Student: A phenylalanine sits in a loop just short of this target's glycine-glycine tail. The target is a bacterial MoaD/ThiS family protein: METIMTRILYFGRVGERLGPDGRLELPVGGLAVREIRRRLAARDEVAADALLRPDVRASVDLVVVGEDALARPDQEIAFFSLFSGG

The binder is a nanobody, numbered sequentially along its chain, and it starts as: EVQLVESGGGLVQTGGSLRLSCTASGSISSLISMGWYRQVPGTQYELVAGITSTGSIKYEDSVKGRFTISRDNAKNTLYLQMNSLKPEDTGMYYCAGLSLRTGSQSWGQGTQVTVSS

Structure prediction before any mutation:
Amino acid sequence: METIMTRILYFGRVGERLGPDGRLELPVGGLAVREIRRRLAARDEVAADALLRPDVRASVDLVVVGEDALARPDQEIAFFSLFSGG
Amino acid sequence: EVQLVESGGGLVQTGGSLRLSCTASGSISSLISMGWYRQVPGTQYELVAGITSTGSIKYEDSVKGRFTISRDNAKNTLYLQMNSLKPEDTGMYYCAGLSLRTGSQSWGQGTQVTVSS
């Protein structure tokens, strides 16, 4: 299976905690958002805490998507929290 | 890119009301979320109330039942109706919104709310 090193963007509070992006090898055919989140979160405790919160959403090509959405390496993929404080 | 300007702050007595407005230079429909934040001197910012582009709303526990957030997309304006004000509501109130296009949060310069006893 061919994979491509893919830049995954982090906006808002997620970006404040993890920096502007993470990198993950994605299959050319893509992965579901829930699996992308899981793999990024598995990197360490800081990543898990930042990405697994219920208010963290995902977008693919500027459209907010659910956990079952397919995201491919040639698309813009981002994770973000809706609000900063709380 | 989107500039936000708050208004409606002022001095009010305990039990009084104020309505804050936040007017955007561009369309607020481009913002996935907007919120009101407050800071008293020497403290960190806290979310007071937030609203998403789909209409979901979140309030800080201490303001539930007293404050109401709303949005008018046609007027590019976010509102905060503040009722039953208490001295602990005193602070600088900021409007902020998140854009997916830029990946950044835009902040206004703030409006002061002072509640006297």

How does it meet that phenylalanine?

Tutor: These structures and binding effects may be plausible, but all are computed and none is measured. The ring is the target's F83, and the binder's S33, L47, T52 and K58 gather around it. Binder S33 and Y37 hydrogen-bond to the backbone of target L82 and S84, respectively. In CDR3, L100 lies against the target's F11, L62 and F80.

Student: Swaps are always in the binder, and the best design so far is our baseline. What about I32L, G50V and L98R? I32 in CDR1 rests on target V64 and L82, G50 in CDR2 grazes F83, and L98 in CDR3 skims F80, S81 and L82.

Tutor: Predicted binding is far weaker, with no reliable pose, so we keep the starting design. Arginine may put a charge among greasy side chains, or valine may crowd F83, but the swaps can't be judged separately.

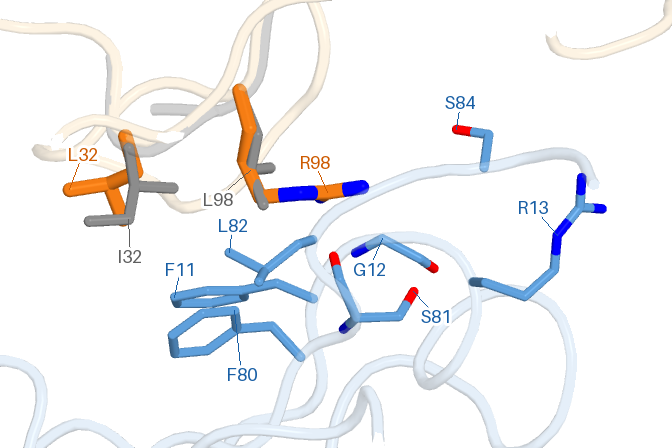
L98R and I32L near target F11, F80 and L82, with old side chains in gray, new ones in orange and target residues in blue. Dashes in these pictures mark polar contacts in a single prediction; only those that persist from model to model count as bonds in the text.

Student: And T52I, S53D and G103R? In CDR2, T52 meets target L82 and F83, while S53 has no lasting contact. G103 in CDR3 brushes F11 and G12.

Tutor: This variant scores above the baseline and replaces it. I52 keeps the same neighbours with a more hydrophobic side chain, and D53 stays free. R103 lies along target L9 and F11 and forms a salt bridge with E76. Binder L98 also settles against F11 and L82, and I32 reaches F80. Arginine's long stem and charged tip plausibly both help, though the credit is shared.

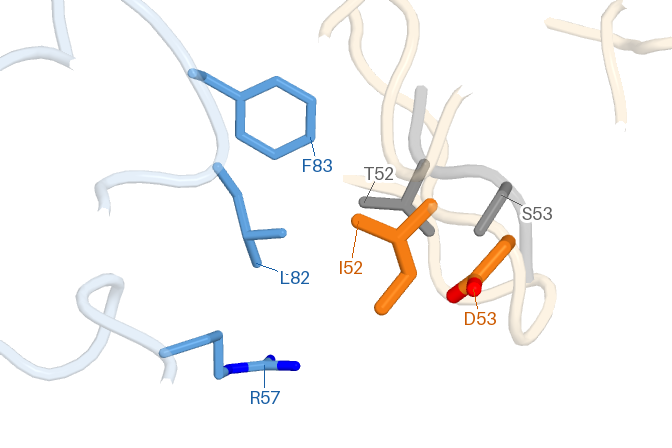
T52I and S53D beside target R57, L82 and F83.

Student: What happens with L100M and R101Y in CDR3? L100 now touches target F11, S59, L62 and F80, and R101 only just reaches L62.

Tutor: The modelled interaction gets weaker, so neither is kept. Y101 leans on L62, but M100 holds only F11 and F80. Branched leucine may fill this patch better than slender methionine.

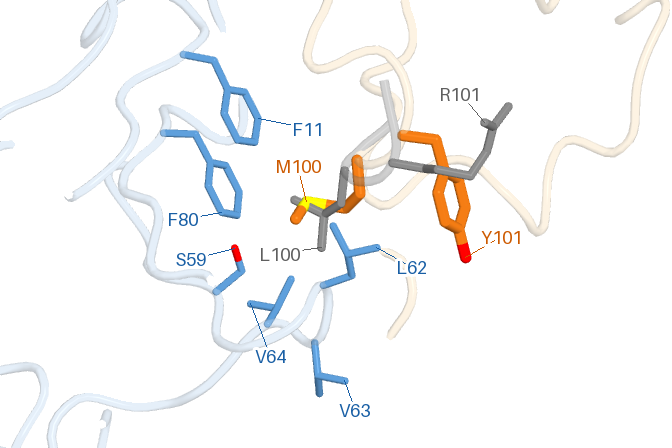
L100M and R101Y with target F11, S59, L62 and F80.

Student: Take G50I, I51L and L98V. G50 and I51 are at the fringe of target F83, and L98 sits against F11, F80 and L82.

Tutor: They are expected to reduce affinity sharply and are dropped. No dependable pose emerges. Valine could be too short for the hydrophobic patch, or position 50 could lack room for a side chain.

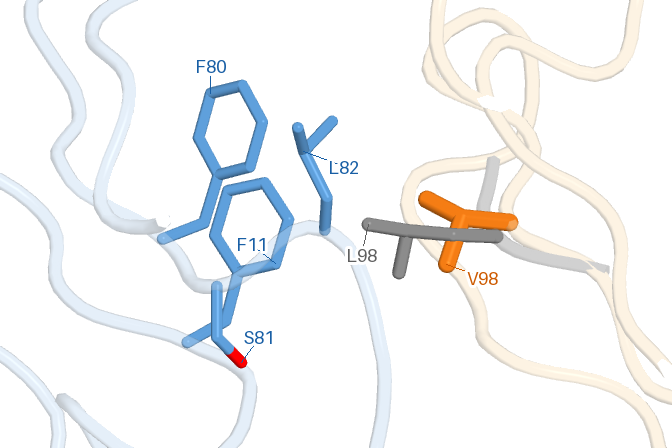
L98V among target F11, F80, S81 and L82.

Student: Suppose the swaps are G50R, I51W and I52F, all in CDR2. The first two positions hardly touch target F83, while I52 contacts both it and L82.

Tutor: That scores far below the baseline, which stays. With no trustworthy pose I can only infer that so much adjacent bulk crowds F83 or distorts CDR2.

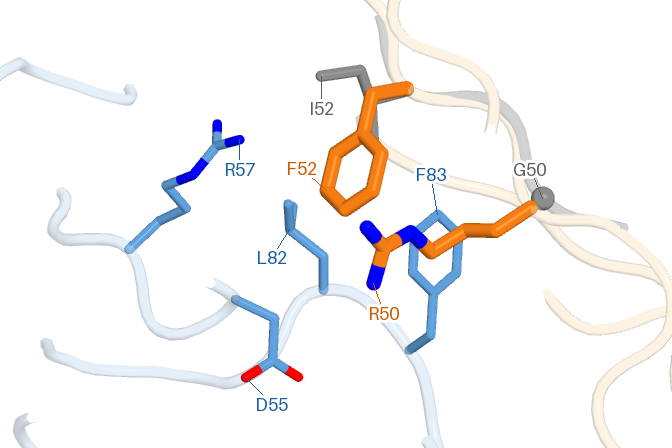
I52F and G50R near target D55, R57, L82 and F83.

Student: How about L31F and Q105F? L31 in CDR1 has no steady partner. Q105 in CDR3, initially hydrogen-bonded to target S84, only grazes it in this baseline.

Tutor: Predicted binding is stronger, and both swaps carry forward. F105 spreads across L82, F83 and S84, whereas F31 finds no regular contact. A broad ring covering this largely hydrophobic loop is the likelier explanation, though an indirect effect of F31 remains possible.

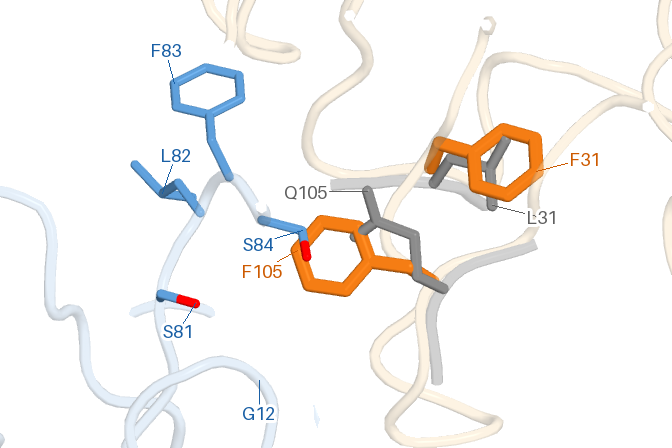
Q105F and L31F with target L82, F83 and S84.

Student: What do I32P, K58V and T102R do? I32 rests on target V64 and F80. Neither K58 in CDR2 nor T102 in CDR3 has a stable contact at this stage.

Tutor: They are expected to enhance affinity, and this becomes the baseline. V58 adds a nonpolar contact with F83, P32 retains only V64, and R102 stays unengaged. Binder L100 also loses S59. Better enclosure of F83, or a CDR1 stiffened by proline, might outweigh those losses.

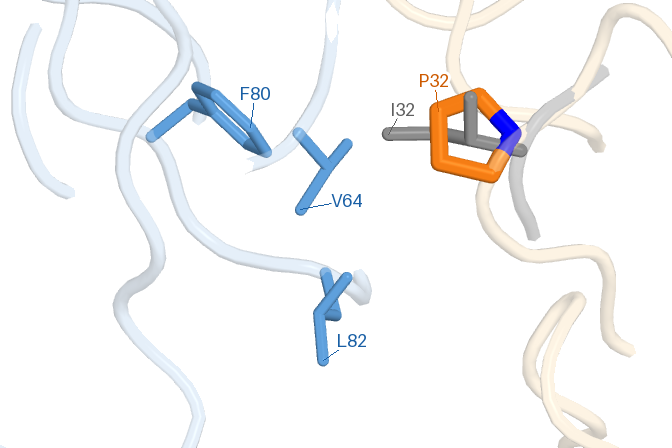
I32P next to target V64, F80 and L82.

Student: Consider L100F and R103Q. L100 touches target F11, L62 and F80. R103 lies on L9 and F11 and pairs with E76, though it is also near the positively charged R7.

Tutor: The modelled interaction gets much weaker and has no convincing pose, so the baseline holds. Glutamine cannot form the salt bridge, and phenylalanine may fit poorly where leucine sits. Either could be responsible.

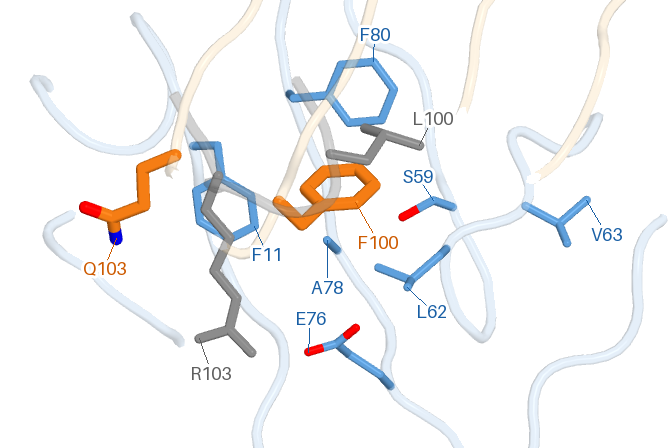
L100F and R103Q with target F11, L62, E76 and F80.

Student: And L100I with F105V? L100 has those same partners, and F105 covers target L82, F83 and S84.

Tutor: This pair scores well below the baseline and is set aside. I100 keeps leucine's partners and adds V64, but V105 reaches only L82. The binder's S33 loses F83 and its backbone hydrogen bond, and Y37 switches its bond from S84 to L82. Binder I52 meets target D55, and D53 pairs with R57. Losing the ring may let the nanobody shift, and the new contacts apparently don't compensate.

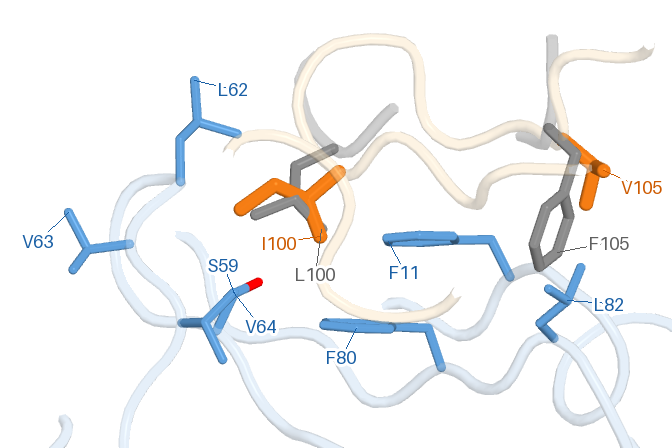
L100I and F105V with target F11, L62, V64, F80 and L82.

Student: What of M34L, I57T and S104D? M34 in CDR1 skims target F83, I57 in CDR2 has no steady contact, and S104 in CDR3 brushes F11.

Tutor: Predicted binding is about the same, so the baseline is retained. L34 and D104 remain marginal and T57 stays free, while binder I52 loses L82. These positions are probably too peripheral for such swaps to matter much.

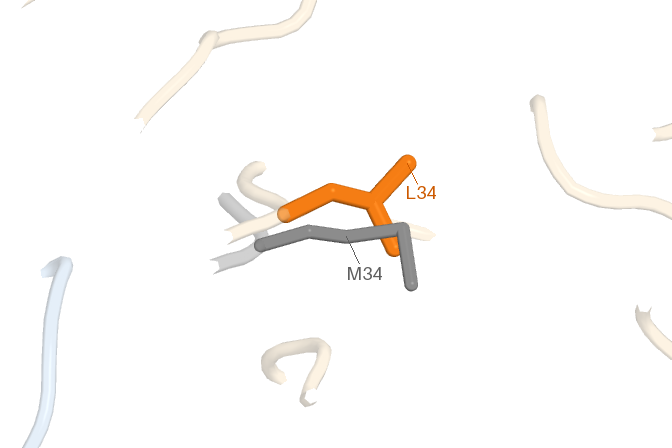
M34L, with no target residue near enough to be drawn.

Student: How do S33R, L100M and F105L fare? S33 bonds to the target's L82 backbone and nestles against L82 and F83. L100 touches F11, L62 and F80, and F105 spans L82 to S84.

Tutor: Far below the baseline in the scoring, so they go no further. No pose is credible. Arginine probably struggles to occupy serine's small space, but the other swaps also disturb established packing.

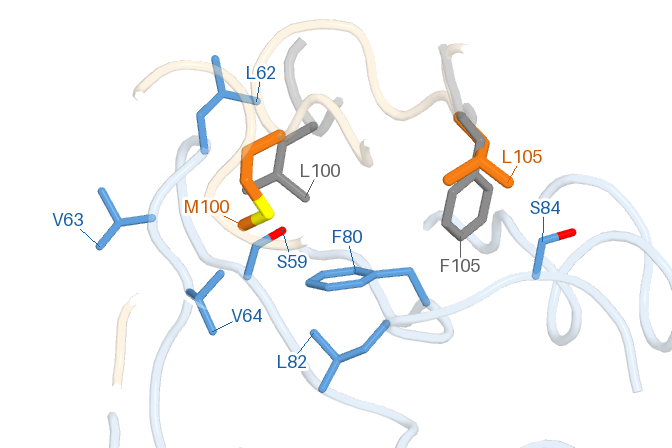
F105L and L100M near target L62, F80, L82 and S84.

Student: Then V58M, R103Q and F105A? V58 contacts target F83, R103 has L9, F11 and E76, and F105 lies over L82 to S84.

Tutor: Predicted binding is much weaker, without a settled pose, and we discard the variant. Giving up the salt bridge and the ring together is a plausible cause. Methionine's part is unclear.

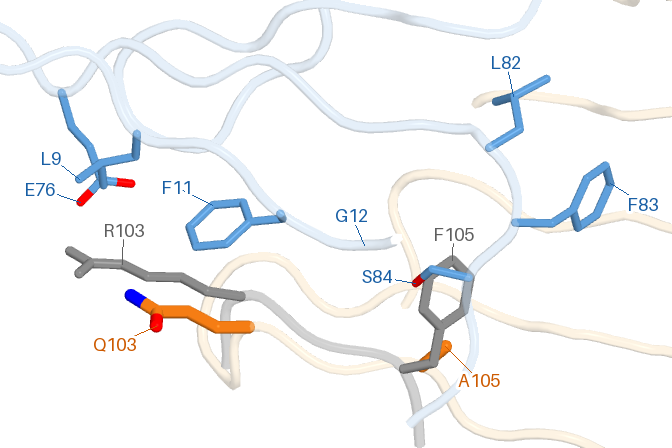
R103Q and F105A with target L9, F11, E76 and F83.

Student: What about V58A, L100Y and R103N? These replace the valine on target F83, the leucine on F11, L62 and F80, and the arginine paired with E76.

Tutor: A large reduction in affinity is expected, so the baseline stands. The pose is unresolved. Alanine offers F83 less surface, tyrosine brings bulk and a hydroxyl to a greasy patch, and asparagine is short and uncharged. Any of these might contribute.

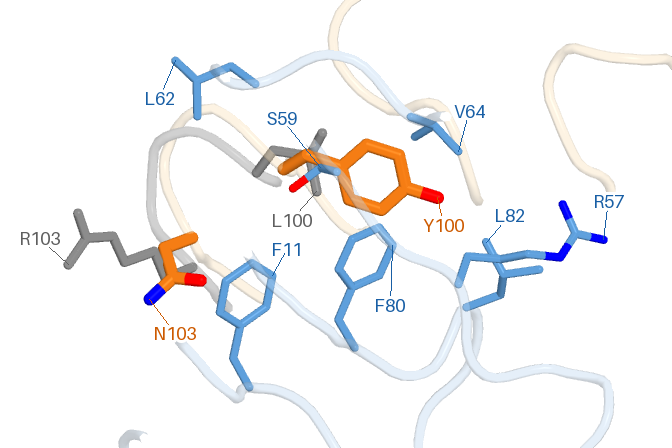
L100Y and R103N near target F11, L62, V64 and F80.

Student: And I51L, R103W and F105N? I51 grazes target F83, R103 meets L9, F11 and E76, and F105 covers L82 to S84.

Tutor: The modelled interaction gets far weaker, with no reliable placement, and nothing is adopted. Tryptophan is hydrophobic but cannot replace the charge pair, while asparagine seems a poor cover for the loop.

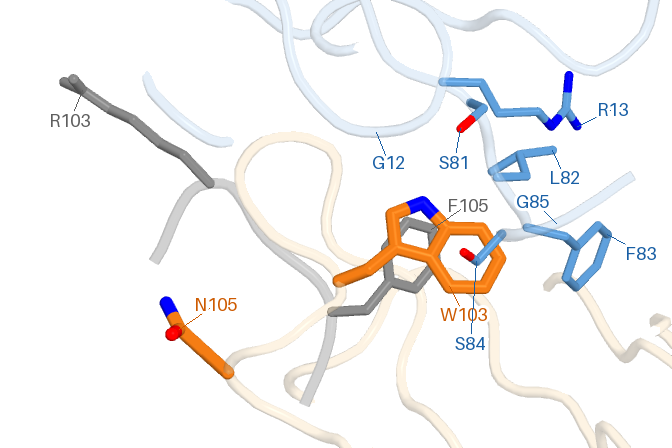
R103W and F105N near target G12, L82, F83 and S84.

Student: Suppose I51L comes with I52A and F105I. I51 skims target F83, I52 sits against L82 and F83, and F105 meets those and S84.

Tutor: The variant scores far below the baseline and isn't kept. L51 stays marginal, A52 merely brushes R57, and I105 touches G12 and L82, so positions 52 and 105 both leave F83. Binder S33 and Y37 lose their original hydrogen bonds. Y37 bonds instead to R13 and the L82 backbone, and D53 pairs with R57. As with the F105V variant, reduced coverage of F83 may let the interface slip.

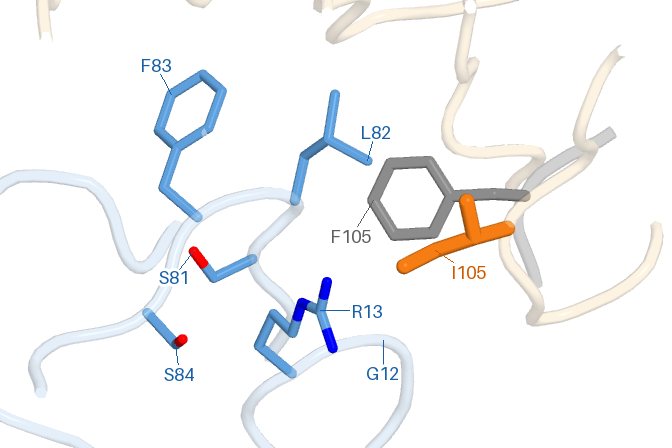
F105I beside target G12, R13, L82 and F83.

Student: What about M34L and S104D on their own? M34 is at the edge of target F83, and S104 at the edge of F11.

Tutor: Expected affinity is essentially unchanged, as is our baseline. Both contacts stay faint. The similar result with I57T included suggests that swap matters little too.

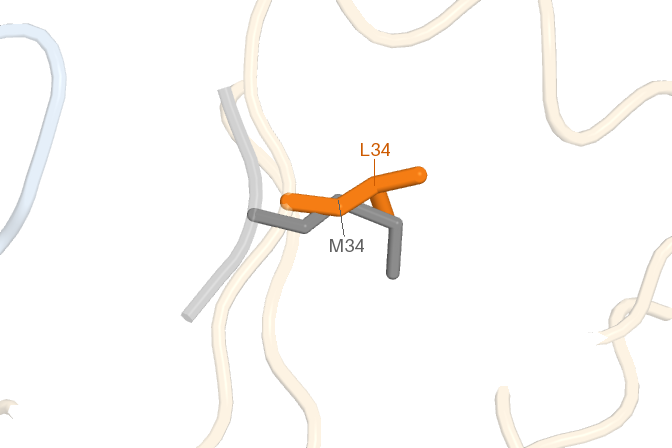
M34L, shown without any target residue close by.

Student: And G50N, R101I and F105V? G50 hardly touches target F83, R101 hardly touches L62, and F105 lies across L82 to S84.

Tutor: Predicted binding is far weaker, with no dependable pose, so these are left behind. The ring is gone again, and every variant replacing G50, polar or greasy, fares badly. Limited room there is plausible, though no variant tests it alone.

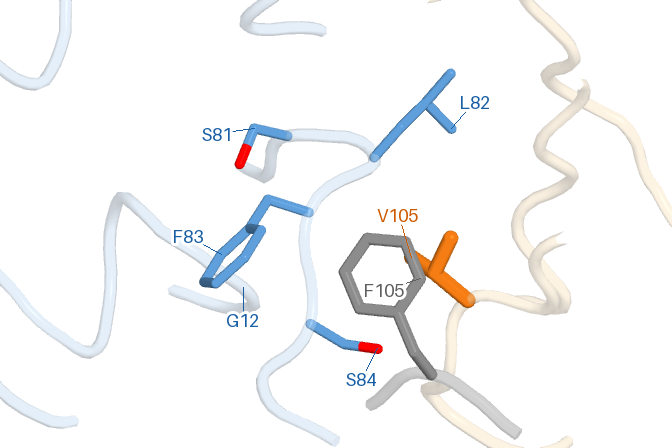
F105V near target G12, L82, F83 and S84.

Student: Which design comes out best overall?

Tutor: The one combining T52I, S53D, G103R, L31F, Q105F, I32P, K58V and T102R. Its predicted binding is far stronger than the start's, with moderate confidence in the interface. Its sequence is: EVQLVESGGGLVQTGGSLRLSCTASGSISSFPSMGWYRQVPGTQYELVAGIIDTGSIVYEDSVKGRFTISRDNAKNTLYLQMNSLKPEDTGMYYCAGLSLRRRSFSWGQGTQVTVSS

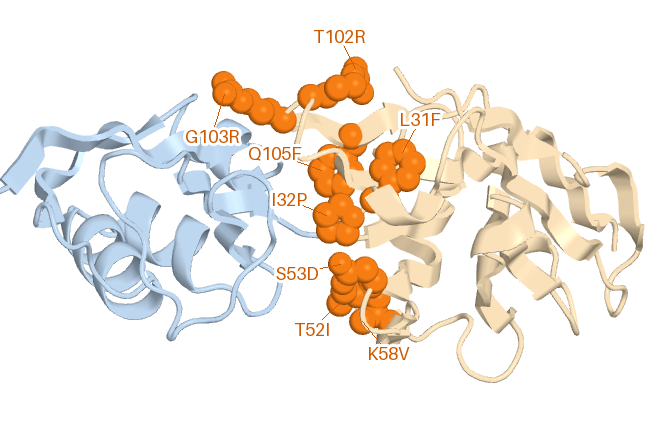
The whole final complex, with the target pale blue, the binder pale orange and side chains that differ from the start as orange spheres.

Student: So what does this target want from a binder?

Tutor: The predictions favor hydrophobic cover around the target's L82 and F83, supplied by binder L47, I52, V58 and an aromatic F105. Small, polar S33 and framework Y37 hydrogen-bond to that loop's backbone, with W107 against S84. They also favor leucines at binder positions 98 and 100 for the patch around target F11 and F80, and a long, positive side chain at 103 that crosses L9 and F11 to reach E76. Binder P32 adds contact with V64, while positions 34, 57 and 104 tolerate the swaps tried.

Since the swaps come in groups, the warnings are inferences too. The predictions argue against adding a side chain at binder position 50, enlarging S33, replacing either CDR3 leucine on that patch, removing the charge at 103 or giving up the ring at 105.